The target was ribose-5-phosphate isomerase A from an unclassified member of the Actinomycetota.

Target sequence: MTRDEQKRAVARAALAYLEPGGVVGVGTGSTAAFFIEELAAHPELAAAAVPSSEATAAALYKAGIRVAGLDEAPAPAVYVDGADAVDPGLRLIKGAGGALVREKIVATASRLFVCIVDASKLSDRLDGPTGDHPGGAPVPLAVVPLAVPLVSRQVRDLGGTVALRAGYRSDDGLAILDVSGLALDDPERMEATLALLPGVVESGIFARRRADVALVGSEGGLRTLTAPA

Starting binder sequence: GVEAYYNDEGLLIIKFFDKDGNLKPTGEFAPGDTVYSQDKKLRITIREDYIEDESNYDELSPEQQEIVDKVYEANEKHLQ

Here is the predicted structure of the unmutated complex.
């Protein structure tokens, strides 16, 4: 299977985790786009979807799927999304598309988090190589614009290197700093450290709220991973 | 618009402004740090004595070209 075929296959497999007539949280990115297409072909599987981005909301609308907020659906049955990196404990790096704030909000609100990826996203450590990032996937930070210089200095003090998305503003009006070179031997501790920096709204480290299930596509087929006990 | 200059600590500052003149995110860059665009066409890494520009200038938008121009202008002044 090609990478696109792998993305569609895991997206289709994710349908089995939905509660018919329930509410599904829907991620952002190319793999999530395949999931929206698969869900649209089976409208009985969800009464509504909570999007993780305005782009996802627009895609759901185009697909004829009703969009709800967390005010209406405070605990979606399942959140379905991709990742930039996945470790053996199903901790993640997410946010290459810039949607990490709402992605983590919807994932945290949801009772089950089903991660859908191709095998190139798997790594033994979150700071380790992936198919798209031989030096490790960068950790995005969503930052209040005033705080960008302050956060940049603090990240450098932590051993990281910053990359600013030029002129970019997230759906929530935030700047994005993509950080490379952070040690992620203890991803929960690093996630907490970054969350305490003044002006950091959120990071792309999903260690405190990790995936419960990962559906992994490869050339040879599909694999289901669950977090170790 | 775009403004770029080196501060008193030798760090590159890039200020972004929208079409109404409102300040967008301001970046502070040490050697090794990068400014890049969401569409992946702009990528500039700041080095001690030069700008490492991996972009193809002719493929950049006018806004992205302005970023490159201002960063090179700031670097030239800084090295004088």

All structures were computed, and every statement about binding is a prediction drawn from a modelled interface, not a measurement.

The first mutant, G32H, replaced a glycine in the binder's fourth strand that only grazed target Thr161. Predicted binding was essentially unchanged, and the starting design remained the incumbent. Histidine brushed Thr161 just as lightly, so the added side chain apparently found little to engage.

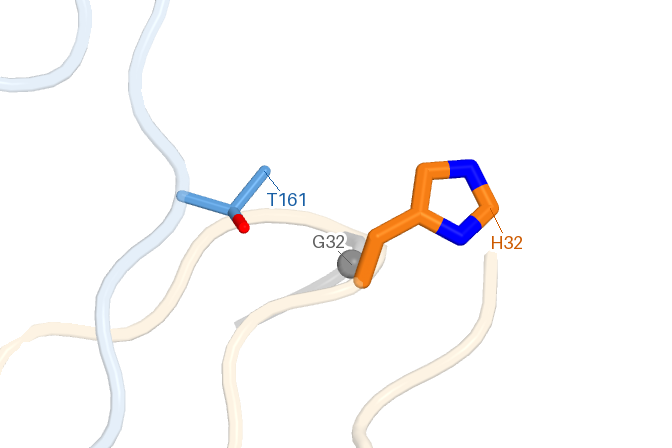
G32H beside target Thr161, with the old side chain in gray, the new one in orange and the target in blue. Throughout, dashed lines are the polar contacts of just the one model drawn; the discussion ignores those that don't recur across predictions.

N7M changed a first-strand asparagine in faint contact with target Arg153. It was predicted to impair binding and was dropped. Methionine made no lasting target contact, and binder Glu9 lost its salt bridge to Arg153. The asparagine may have helped to position that ion pair.

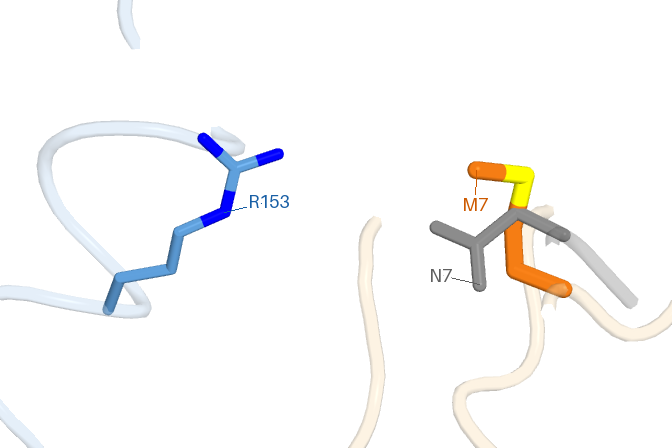
N7M near target Arg153.

E28D/Q38P altered two interface residues. Binder Glu28, in the third strand, lay against target Pro149 and Arg153, formed salt bridges with Arg153 and Arg156, and hydrogen-bonded to Arg156 through its backbone. Binder Gln38, in a loop, hydrogen-bonded to target Arg165 and rested on Tyr168. The mutant was a far poorer predicted binder and was discarded. Aspartate kept the polar contacts but no longer packed against Arg153, while proline kept Tyr168 but lost the bond to Arg165. Either loss, or proline's constraint on the backbone, could have been responsible.

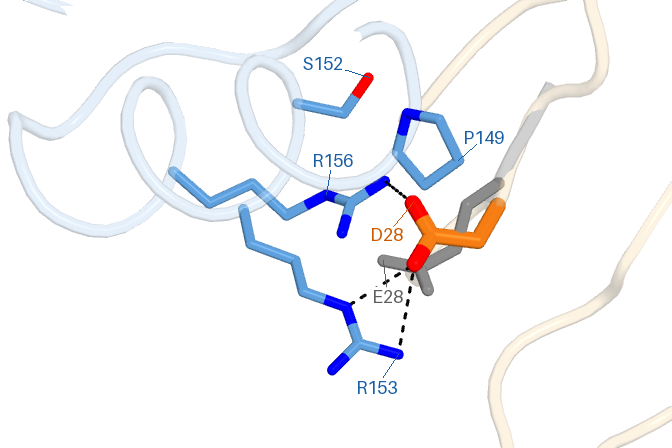
E28D with target Pro149, Ser152, Arg153 and Arg156.

E28S/D33E changed the same glutamate together with fourth-strand Asp33, which paired with target Arg156, touched Val162 and hydrogen-bonded to its backbone. The result was a large predicted loss, and neither change was kept. Serine gave up the salt bridges and the packing against Arg153. Glu33 preserved the aspartate's contacts and added packing against target Arg156 and Thr161. The longer acid may have fitted with strain, but its effect could not be separated from the serine's.

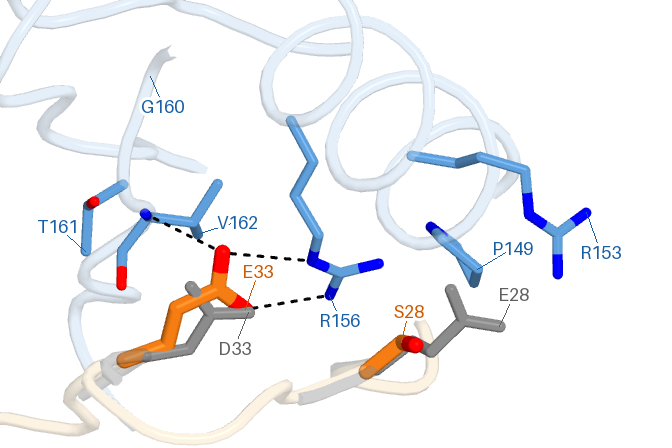
E28S/D33E with target Pro149, Arg153, Arg156, Thr161 and Val162.

E9W replaced the loop glutamate that formed a salt bridge with target Arg153. It was expected to reduce affinity, and the incumbent stayed. Tryptophan found no stable partner, although binder Pro25 gained contact with target Arg169. As with N7M, the setback accompanied loss of the Glu9 salt bridge, suggesting that this charge pair mattered.

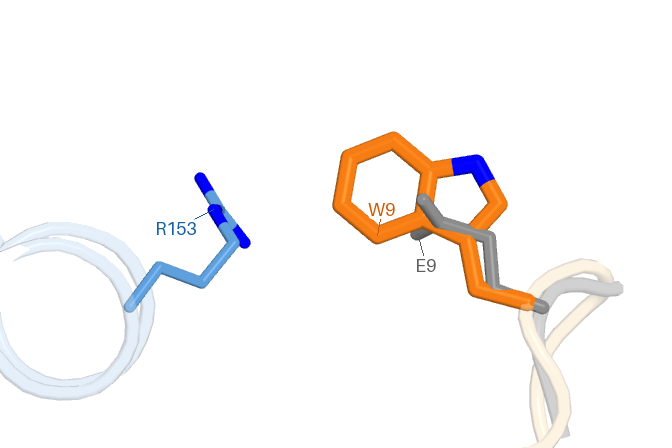
E9W near target Arg153.

L11Y/F29V changed second-strand Leu11, which skimmed target Arg153 and Arg156, and third-strand Phe29, which rested on target Leu164. The pair was predicted to diminish binding and was set aside. Tyrosine remained as peripheral as leucine, while valine lost Leu164 and only brushed Arg156. Reduced hydrophobic cover of Leu164 was a plausible cause, though neither change was tested alone.

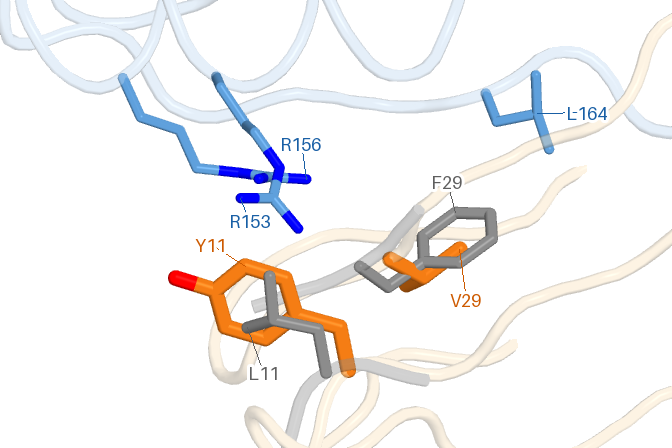
L11Y/F29V with target Arg153, Arg156 and Leu164.

K24I replaced a third-strand lysine in marginal contact with target Gly167. It was predicted to improve binding, and the mutant became the incumbent. Ile24 packed against target Arg169 and hydrogen-bonded to it through the binder's backbone. Removing a positive charge probably let this part of the strand approach the arginine.

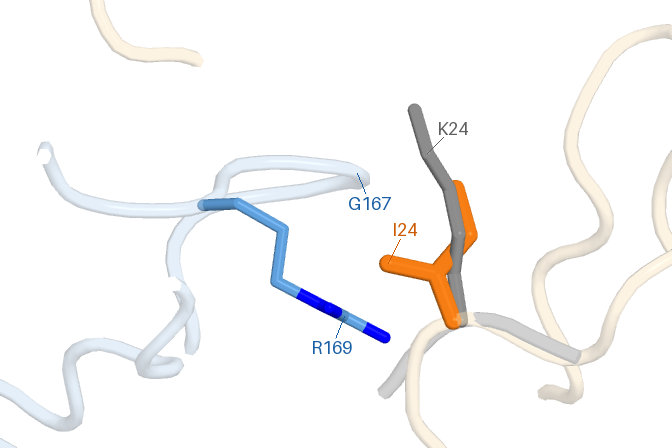
K24I with target Gly167 and Arg169.

V35K put lysine in place of a fourth-strand valine that sat against target Ala166. It was predicted to impair binding severely and was not retained. The mutant could not be placed reliably on the target, so its contacts were unknown. A long, charged side chain may have been hard to accommodate at this small nonpolar contact.

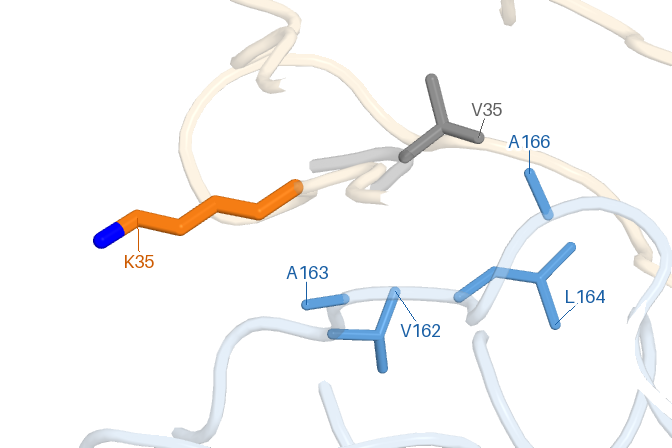
V35K laid onto the earlier design's pose, with target Val162, Ala163, Leu164 and Ala166.

I24E/Y50G changed the isoleucine lying against target Arg169, along with sixth-strand Tyr50, which had no persistent target contact. This was a predicted gain, and both changes were carried forward. Glu24 traded the packing and backbone bond for a salt bridge with Arg169, while Gly50 stayed off the interface. Binder Pro25 also gained packing against target Val148, as did binder Gln38 against target Arg165. Charge complementarity offered a likely explanation, but an indirect contribution from Y50G could not be excluded.

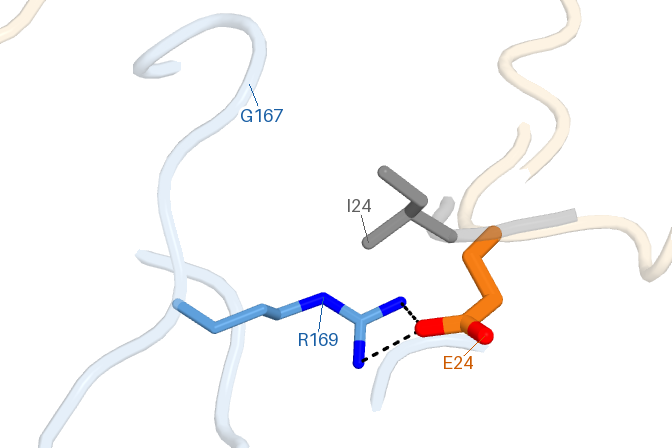
I24E with target Gly167 and Arg169.

Y72K replaced a tyrosine in the binder's helix that made no regular contact with the target. Expected affinity stayed about the same, and the incumbent was kept. Lysine was likewise uninvolved, and the loss of packing between binder Gln38 and target Arg165 seemed to cost little.

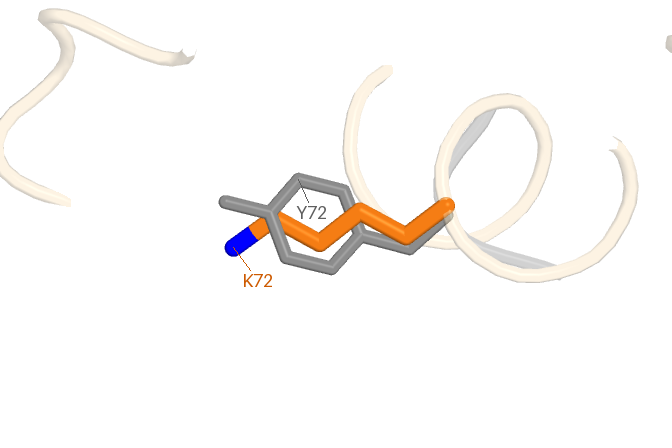
Y72K, with no target residue near enough to be drawn.

T34W changed a fourth-strand threonine that touched target Ala163 and shared backbone hydrogen bonds with Val162 and Leu164, as neighbouring strands do in a sheet. Affinity was expected to fall sharply, and the change was rejected. Tryptophan kept those contacts, but packing was lost between binder Pro25 and target Val148 and between binder Gln38 and target Arg165. These differences hardly explained so large an effect. The bulky ring may have shifted the binder, or the strand may have needed a β-branched residue.

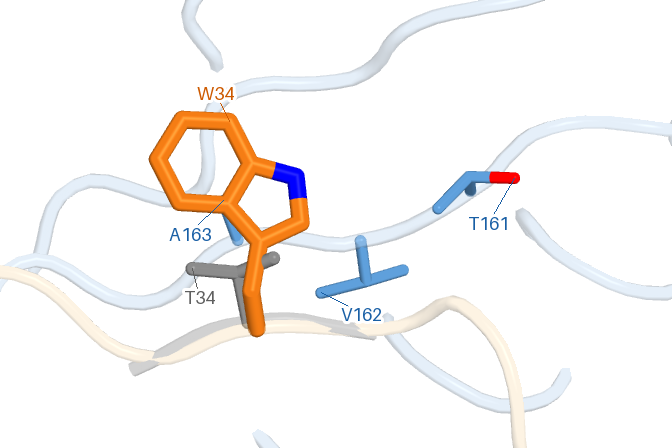
T34W with target Thr161, Val162 and Ala163.

P25L replaced the third-strand proline that rested on target Pro145 and Val148. It was predicted to boost binding and gave a new incumbent. Leucine kept both contacts and also reached target Leu164, probably filling this hydrophobic patch more completely. Nearby, binder Thr26 settled against target Pro149, and binder Glu24 exchanged its salt bridge with target Arg169 for a backbone hydrogen bond.

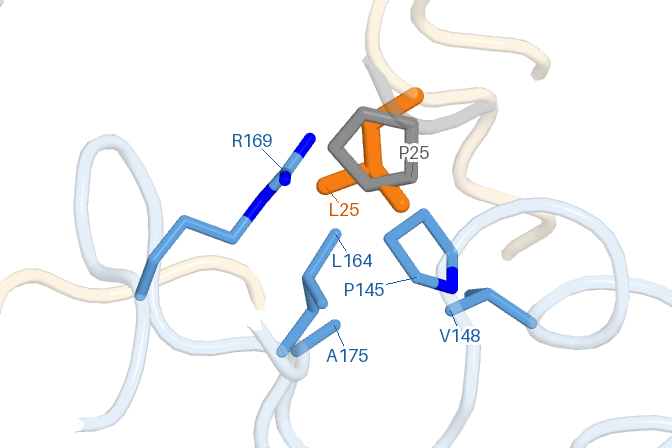
P25L with target Pro145, Val148, Leu164, Arg169 and Ala175.

T26V changed the third-strand threonine now touching target Pro149. Predicted binding held level, so threonine stayed. The similarly shaped valine made the same contact, suggesting that the hydroxyl contributed little.

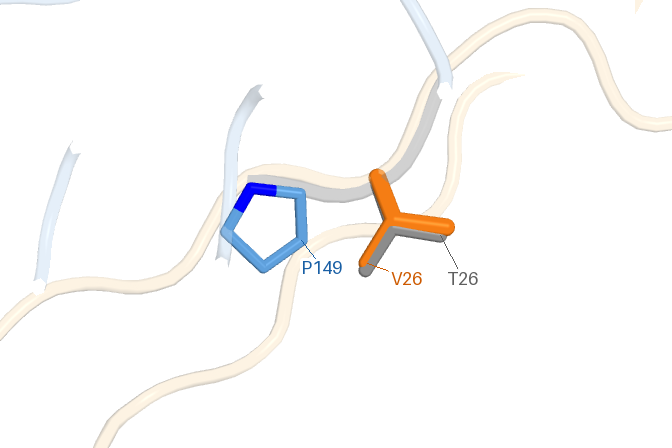
T26V beside target Pro149.

A30R/Q38I altered two binder loop residues. Ala30 lay against target Arg156, while Gln38 packed against target Arg165 and Tyr168 and hydrogen-bonded to Arg165 and the Gly97 backbone. The mutant was a poorer predicted binder and was dropped. Arg30 still touched Arg156 but brought like charges together. Ile38 retained only Tyr168, and binder Phe16 lost contact with target Ala166. Repulsion and the missing hydrogen bonds were both credible causes.

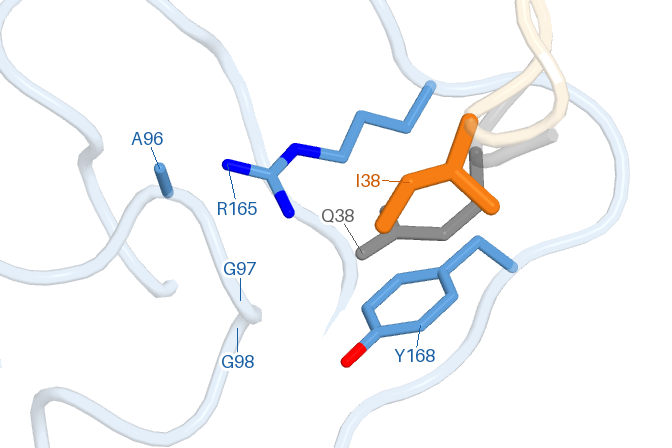
Q38I with target Ala96, Gly97, Gly98, Arg165 and Tyr168.

L25F replaced the leucine seated on target Pro145, Val148 and Leu164. The outcome was a predicted loss, and leucine remained. Phenylalanine kept Pro145 and Leu164 and reached target Arg169 and Ala175, but left Val148. Binder Val35 regained target Ala166, while binder Glu24 lost its backbone bond to Arg169. The flat ring seemed to fit the patch less well than a branched aliphatic chain.

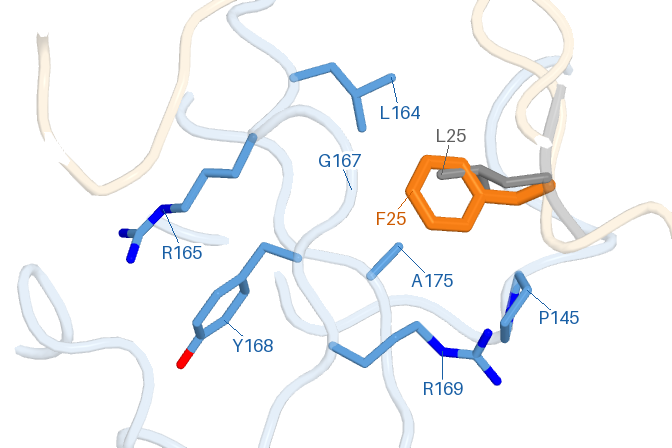
L25F with target residues including Pro145, Leu164, Arg169 and Ala175.

E28L changed, on its own, the glutamate that lay against target Pro149 and Arg153 and paired with Arg153 and Arg156. Predicted affinity was about the same, and the incumbent stood. Leucine kept the packing without the salt bridges or backbone bond. Packing may therefore have mattered more than charge here, consistent with the aspartate and serine mutants, which both lost the packing against Arg153, although each carried a second change.

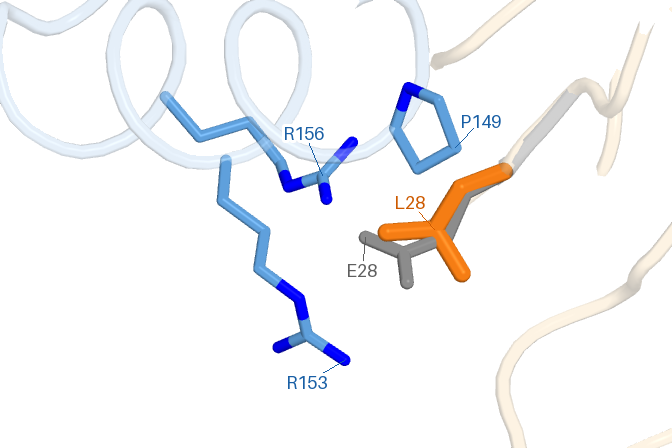
E28L with target Pro149, Arg153 and Arg156.

The best design overall carried K24E/P25L/Y50G. It was a far better predicted binder than the starting design, and its interface was modelled with confidence.

Final binder sequence: GVEAYYNDEGLLIIKFFDKDGNLELTGEFAPGDTVYSQDKKLRITIREDGIEDESNYDELSPEQQEIVDKVYEANEKHLQ

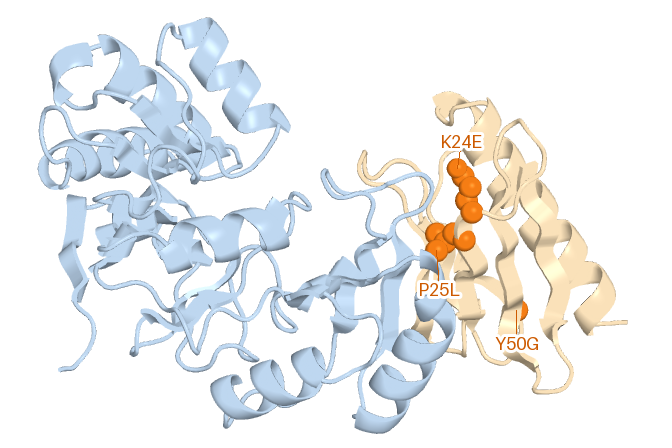
The final complex, with the target in pale blue, the binder in pale orange and the side chains that differ from the start as orange spheres.

The predictions favored a binder whose fourth strand paired with target Val162, Leu164 and Ala166 through the backbones of Thr34 and Tyr36, with compact side chains at positions 34 and 35. Binder Tyr36, never varied, also hydrogen-bonded to target Arg165 and Asp178. Beside this strand, binder Phe16, Leu25 and Phe29 covered target Leu164, and leucine suited position 25 better than proline or phenylalanine.

Around that core, the target's arginines were best met by acidic or neutral binder residues: Glu9 at Arg153, Asp33 and Ala30 at Arg156, hydrogen-bonding Gln38 at Arg165, and glutamate or isoleucine rather than lysine at position 24, facing Arg169. Position 28 appeared to need enough reach to pack against Arg153, with or without a charge. The predictions disfavored tryptophan at 34, lysine at 35 and disruption of the Glu9 salt bridge. Less certainly, since the evidence came from paired changes, they also argued against shrinking residues 28 or 29, placing a positive charge at 30, or removing the amide at 38.